# A minibinder against a LytTR family protein, one mutant at a time

The surface this binder covers combines an exposed strand, a neighbouring helix lined with aliphatic side chains, and a patch of leucines and glutamines around another helix. It belongs to a LytTR family transcriptional regulator DNA-binding domain-containing protein from Levilactobacillus brevis.

Target sequence: MLNLSERQAVTMHVTFNLKASFIPPFITINAPAETPELQHLATNISQLTNSQLIAGISPRGTRELVPVNQIIRIHTDAKHVVMETKATSYTLTQRIYQLKQLLPSDLFLQLSSGELGTV

Starting minibinder, 94 residues: SEEENEKKIIAFLEKAEKARKNGEDSATGEILLDDIPFDIEITFDEDPKDGEFAKEVIITADDVSIEIGMPLSKIKLFEIAMELLEFKKKEAAQ

Here is the predicted structure of the unmutated complex.
């Protein structure tokens, strides 16, 4: 190999305050290259850290991040789990028992084996 | 499968919750999601409020890692892991 130049990995860092009593929140993503797909990931991660969100499939078939505080109830529909909001309904990929393990217990109440409602 | 991947992430989070309740300061695990190795390290919040679970997490999927220093709930960790998985699955499909 006459040229030993290698493509250098790009590391993205968030600067933070180093005083122990004022440690600001941070997100660091380490990856071999900065791509549009990596930028999209970083945006989604930032979104997830700022709000309690859950991914749902819209009626148009698109995956969307939905604020947990917009959920009215979650129930089963034959072969799907459905999350209802004031605006529309989403299909979830998790089962009711899994959602009980993930969601804040002070915000949801199990109404039946197939239904969670907001408190 | 997606259902199996979600189940593996949830199972790890439940094991981590048990470790936290047993007084451990952190939990680590390595799980295989669609043949992609994930390494997850959780540092627990010392004085968690309801819904807060971790104060720091490092999730590594192959050559990409996400380090987060802030209070995080289990649902946030679950969705963050799923987002990284979706990124790696798209990368593999190209």
């Amino acid at each position: 190999m006459l040229n030993l130049s290698e493509r250098q990995a790009v590391t993205m860092h968030v600067t933070f305050n180093l005083k122990a009593s004022f440690i600001p929140p941070f997100i660091t993503i380490n990856a071999p290259a900065e791509t549009p797909e990596l930028q999209h990931l970083a945006t989604n991660i930032s979104q997830l850290t700022n709000s309690q969100l859950i991914a749902g499939i819209s009626p148009r078939g698109t995956r969307e991040l939905v604020p947990v505080n917009q959920i009215i109830r979650i129930h089963t529909d034959a072969k799907h789990v459905v999350m209802e909001t004031k605006a529309t309904s989403y299909t979830l990929t998790q089962r009711i028992y899994q959602l009980k393990q993930l969601l804040p217990s002070d915000l949801f109440l199990q109404l039946s084996s197939g239904e969670l409602g907001t408190v | 499968s997606e259902e199996e991947n979600e189940k593996k992430i949830i199972a790890f989070l439940e094991k981590a919750e048990k470790a936290r309740k047993n007084g451990e300061d952190s939990a680590t695990g390595e799980i295989l999601l669609d043949d992609i190795p994930f390494d997850i390290e959780i540092t627990f919040d010392e004085d968690p409020k309801d819904g807060e679970f971790a104060k720091e997490v490092i999730i590594t999927a192959d050559d990409v890692s996400i380090e987060i220093g802030m209070p995080l709930s289990k649902i946030k960790l679950f969705e963050i892991a799923m987002e990284l998985l979706e990124f790696k699955k798209k990368e593999a499909a190209q």

Every structure and outcome here is a computed prediction, with no measurement behind it.

The binder's fourth strand pairs with the target strand at Phe26, Thr28 and Asn30. Its second helix lies against target Leu41, Ile45 and Leu48 and reaches across to Leu102, while its first helix meets the target from Thr93 to Leu102. Each mutant is built on, and compared with, the best design so far, which I call the template.

## The paired strand and the flanking helices

E46K + M70N sends predicted binding sharply downward. Binder position 46 is in a loop and makes no lasting target contact with either side chain. Binder Met70, in the loop after the fourth strand, rests against target Pro25, Ile27 and Thr49, whereas the shorter, polar Asn reaches only Pro25. Elsewhere, binder Glu67 gains a hydrogen bond to target Asn30, but the second helix loses contact with target Leu48 and Leu103. Uncompensated loss of packing at position 70 is a plausible cause, although neither substitution is tested alone. The starting design remains the template.

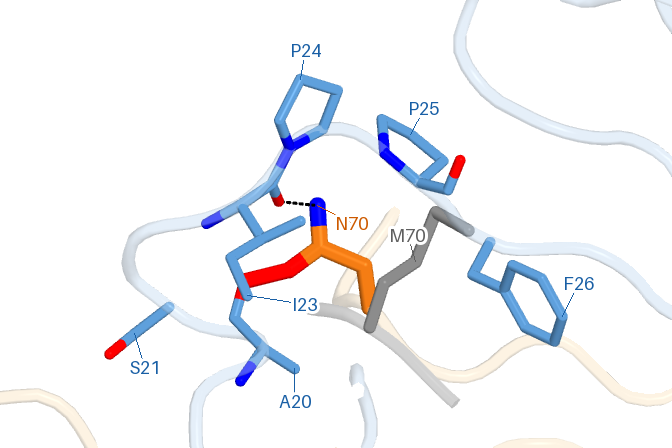
M70N near target Pro24, Pro25 and Phe26, with the old binder laid onto the new pose, the old side chain gray, the new one orange and target residues blue. These views use one predicted model apiece and draw its polar contacts as dashes; the text counts only contacts that most of the models share.

The next mutant is F87Y, and modelled binding holds. Near the end of the binder's second helix, either ring lies against target Glu37, Leu38 and Leu41. The added hydroxyl finds no new partner, and the template keeps Phe.

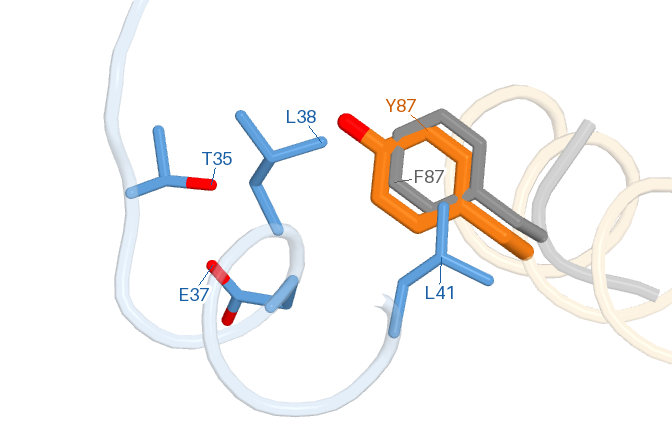
F87Y beside target Glu37, Leu38 and Leu41.

With E67T, the binder is expected to bind much as before. This strand residue hydrogen-bonds to target Thr28 backbone to backbone and leans on target Phe26. Thr preserves both interactions, suggesting that Glu's charge matters little here. The substitution is not kept.

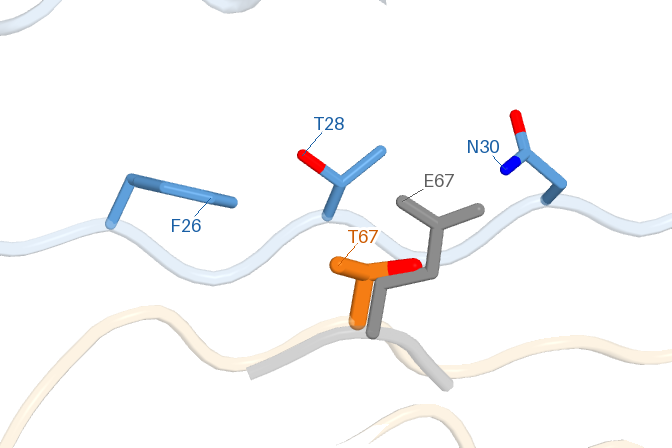
E67T with target Phe26, Thr28 and Asn30.

E6Q + L77I moves predicted binding in neither direction. In the binder's first helix, Gln6 retains the hydrogen bond to target Thr93 and the contact with Gln94, though it no longer packs against Thr93. Position 77, in the second helix, has no persistent target contact as Leu or Ile. Binder Glu83 also slips off target Leu48, and the template stays unchanged.

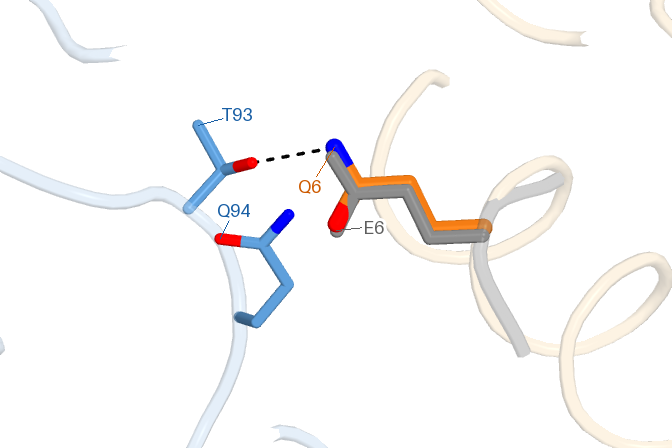
E6Q next to target Thr93 and Gln94.

## The strand, its loops and the start of the second helix

For M70Q + I75L, computed binding improves greatly. Binder Gln70 still touches target Pro25 and trades Met's packing against Ile27 and Thr49 for a hydrogen bond to the Thr49 backbone. Early in the binder's second helix, Ile75 contacts target Gln52, Ile54, Leu102 and Leu103, while its replacement Leu keeps only Leu102.

Gln is a methylene longer than Asn, which may let it reach a backbone partner that Asn70 misses. The reduced contacts at position 75 offer no obvious explanation, but the substitutions arrive together, so neither can claim the gain. This mutant becomes the template.

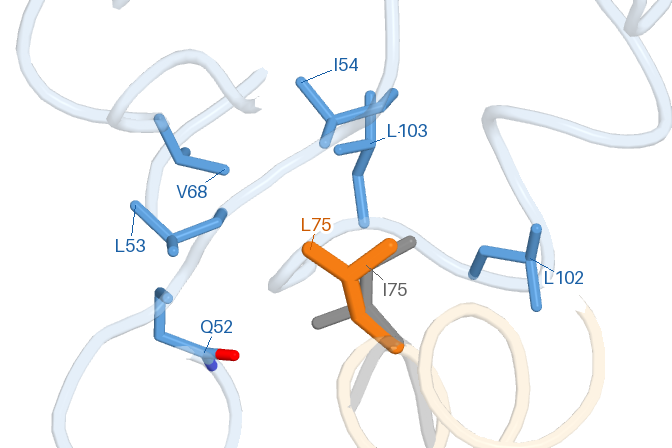
I75L among target Gln52, Ile54, Leu102 and Leu103.

With D63Q, the binder is predicted to hold the target about as well as the template does. Both Asp and Gln, in the loop before the fourth strand, sit against target Pro32. Binder Val64 loses its contact with target Ala31 at no apparent cost, and Asp stays.

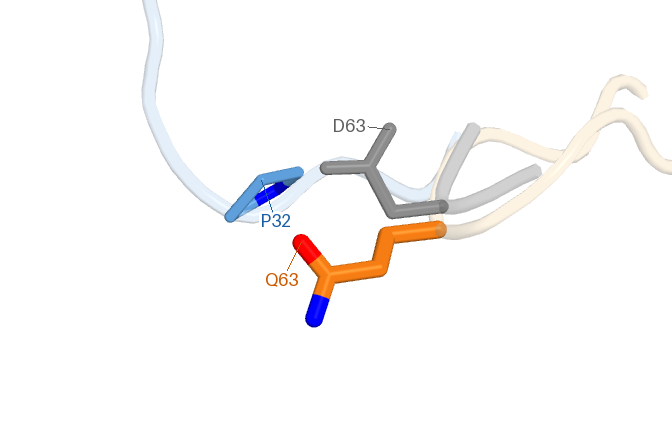
D63Q beside target Pro32.

I66K + K76I takes predicted binding steeply downward. The mutant cannot be placed on the target with confidence, so only the old contacts can guide us. Binder Ile66 points from the strand onto target Ile29 and Ile45, a greasy environment where a Lys charge would probably be costly to bury. Binder Lys76, in the second helix, packs against target Thr49 and Gln52 and hydrogen-bonds to the Thr49 backbone, a bond an Ile side chain cannot make. Either substitution could be responsible, and both are dropped.

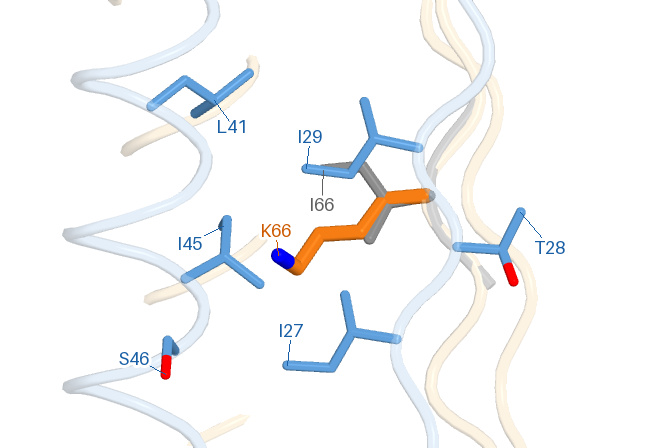
I66K, with the mutant laid onto the earlier design's pose, near target Ile27, Ile29 and Ile45.

## The face of the second helix

In the case of F78Y, modelled binding is essentially unchanged. The binder's ring stays against target Gln94 and Leu102, and the hydroxyl adds a hydrogen bond to Gln94. That bond may only repay the cost of taking the hydroxyl out of water. Phe78 remains in the template.

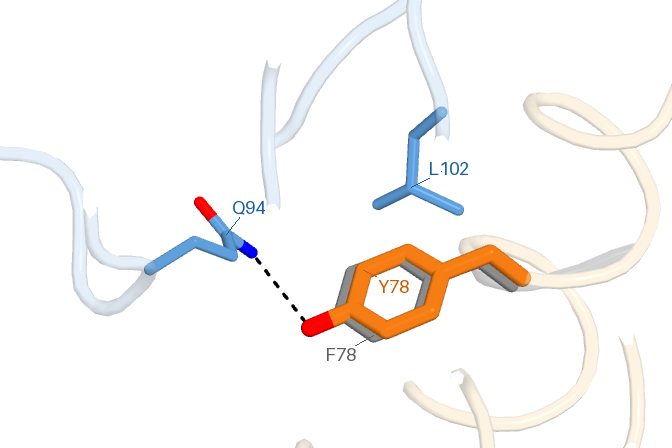
F78Y with target Gln94 and Leu102.

With K76Q, the binder is expected to bind more avidly. Where binder Lys76 hydrogen-bonds to the backbone of target Thr49, Gln bonds to the backbones of Leu48, Thr49 and Ser51 and also to Gln52. It keeps the packing against target Gln52, though not against Thr49. An amide can both donate and accept hydrogen bonds, which probably suits the end of this target helix, where backbone groups lack their usual helical partners. K76Q joins the template.

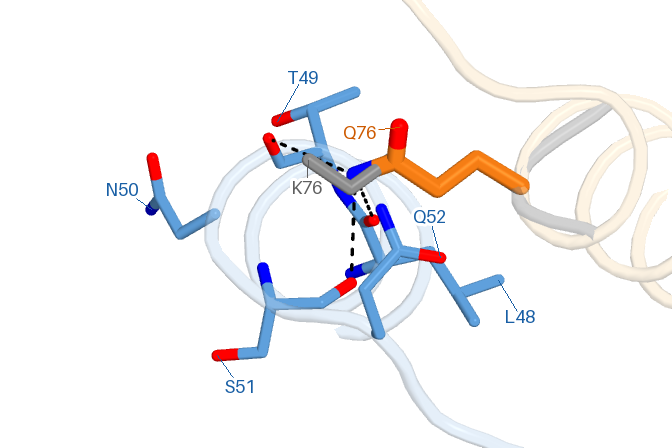
K76Q beside target Leu48, Thr49, Ser51 and Gln52.

F78T brings a large drop in predicted binding. Binder Phe78 spans target Gln94 and Leu102, but Thr only grazes Leu102, and binder Lys74 loses its hydrogen bond to the backbone of target Gln101. Since Tyr is tolerated here, the likely requirement is a large ring that fills the space. Thr is also a poorer helix former, which may add to the damage. The template keeps Phe.

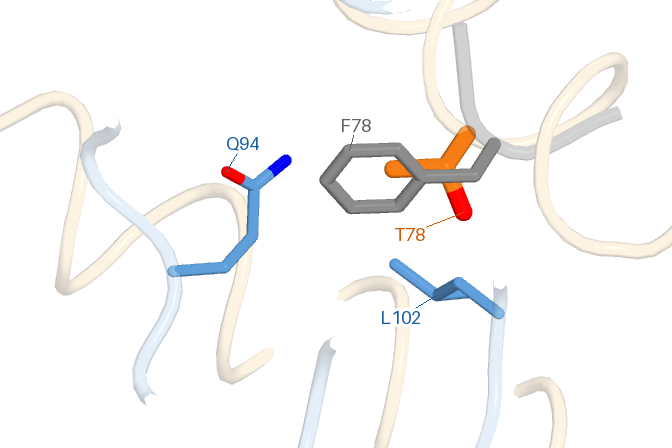
F78T with target Gln94 and Leu102.

Next comes E79Y, for which computed binding holds. Binder Glu79 forms a salt bridge with target Arg63, packs against Leu48, Ile54 and Ala55, and hydrogen-bonds to the Ala55 backbone. Tyr gives up the salt bridge, keeps the rest and adds target Leu53. Binder Ile10 picks up target Gln101, but the hydrogen bonds from binder Glu6 to target Thr93 and from binder Gln76 to target Gln52 disappear, as does the contact of binder Phe78 with target Gln94. Gains and losses may cancel, and Glu stays.

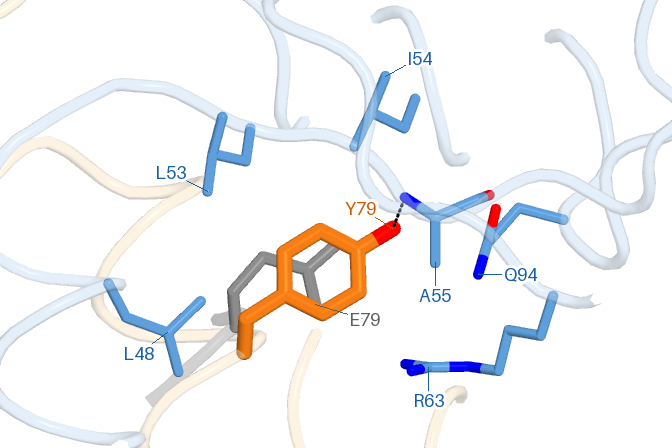
E79Y among target Leu48, Leu53, Ile54, Ala55 and Arg63.

## The third strand, the first helix and a loop

With E56L, the binder is predicted to bind just about as before. This residue in the binder's third strand only brushes target Phe26, whether Glu or Leu, so the added hydrophobic surface seems to have little to cover. It is not carried forward.

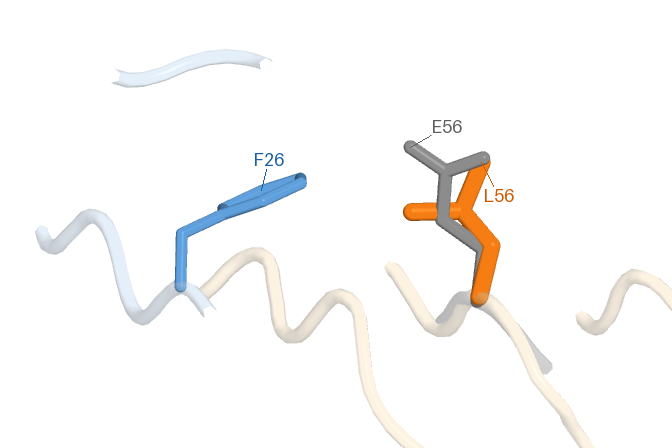
E56L near target Phe26.

E2I + D63I produces no real shift in predicted binding. In the binder's first helix, Ile2 settles against target Thr93, which Glu scarcely reaches. In the loop, binder Ile63 contacts target Pro32 just as Asp and Gln do, so that site appears indifferent to polarity. Neither substitution is kept.

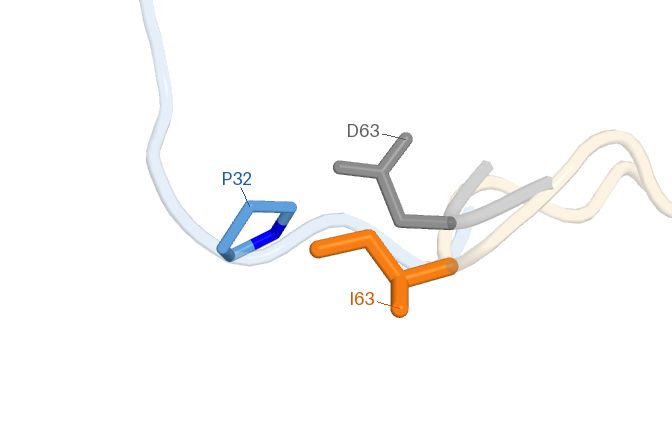
D63I beside target Pro32.

For E6A, modelled binding stays level. Binder Glu6 packs against and hydrogen-bonds to target Thr93 and Gln94, while Ala makes only a glancing contact with Gln94. Those polar interactions seem to contribute little net energy, perhaps because water can replace them. The template retains Glu.

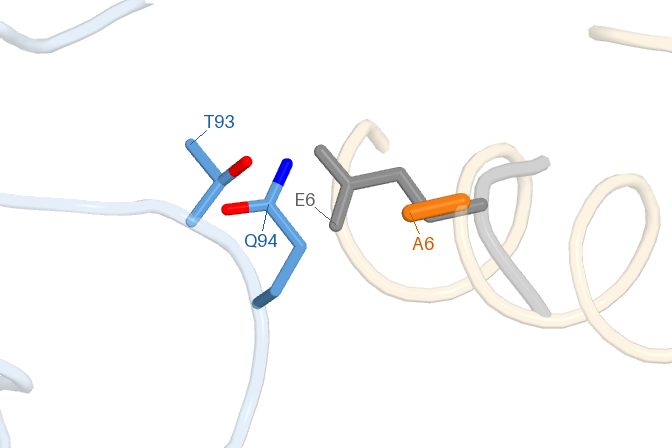
E6A next to target Thr93 and Gln94.

## The start of the paired strand and the end of the second helix

With S65N, expected affinity is much the same. Like Ser, binder Asn65 pairs with the backbone of target Asn30 and makes a further hydrogen bond to that residue. Binder Gln70 gains packing against target Thr49 without evident benefit, and Ser stays.

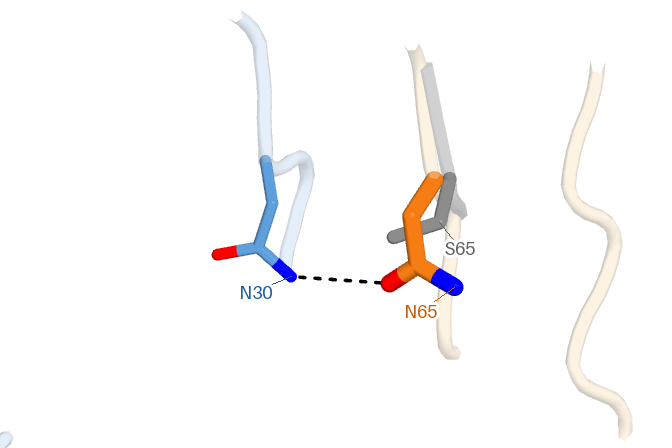
S65N opposite target Asn30.

S65M leaves predicted binding where it is. Met replaces the side-chain hydrogen bond to target Asn30 with packing, and the backbone pairing survives. Ser, Asn and Met all fare alike, which suggests that this binder position works mainly through its main chain. The template is unchanged.

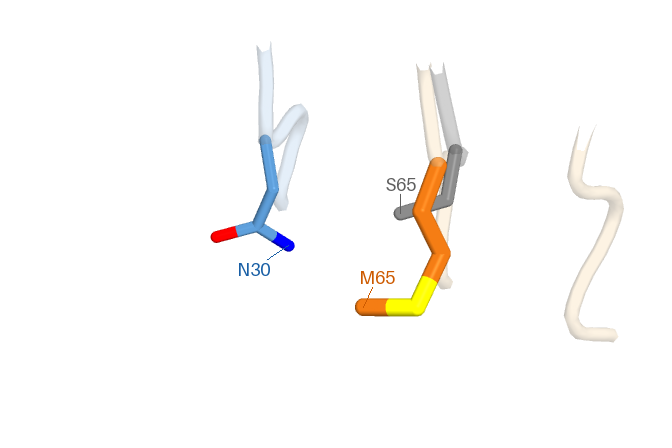
S65M opposite target Asn30.

Turning to F87V, computed binding holds. Binder Val87 keeps target Leu41 but no longer reaches Glu37 or Leu38. Binder Val64 shifts from target Ala31 to Leu38, possibly making up for the missing ring. Binder Gln70 gains packing against target Thr49, binder Gln76 loses its hydrogen bond to that residue's backbone, and binder Ile66 loses target Ile29. With no net advantage, Phe stays.

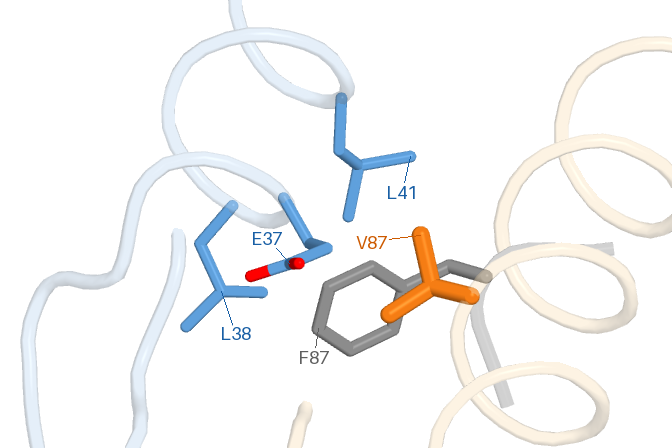
F87V beside target Glu37, Leu38 and Leu41.

## The interface as a whole

The best design overall is the starting binder with M70Q + I75L + K76Q, and it is predicted to bind far better than the original.

Final sequence: SEEENEKKIIAFLEKAEKARKNGEDSATGEILLDDIPFDIEITFDEDPKDGEFAKEVIITADDVSIEIGQPLSKLQLFEIAMELLEFKKKEAAQ

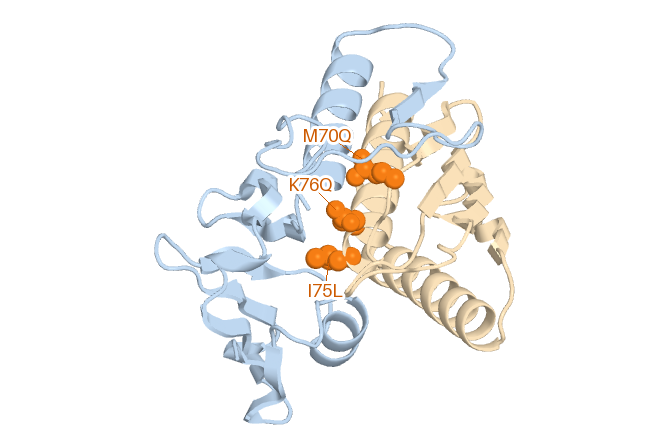
The whole final complex, with the target pale blue, the binder pale orange and the side chains changed by M70Q + I75L + K76Q as orange spheres.

The predictions favor a binder whose residues 65, 67 and 69 pair with the target strand through the backbone, with hydrophobic Ile66, Ile68 and Ile80 covering target Ile27, Ile29, Ile45 and Leu48. They also favor amides that reach the backbone around target Thr49. Binder Gln76 helps on its own, whereas Gln70 is supported only in combination with Leu75. Binder position 78 appears to need an aromatic ring, Phe or Tyr, against target Gln94 and Leu102.

Binder positions 2, 6, 56, 63, 65, 67, 77, 79 and 87 accept the substitutions tried without predicted gain. The clearest thing to avoid is a small side chain such as Thr at 78. On the less direct evidence of paired substitutions, the predictions also disfavor Asn at 70, a charge at 66 and a side chain at 76 that cannot form hydrogen bonds.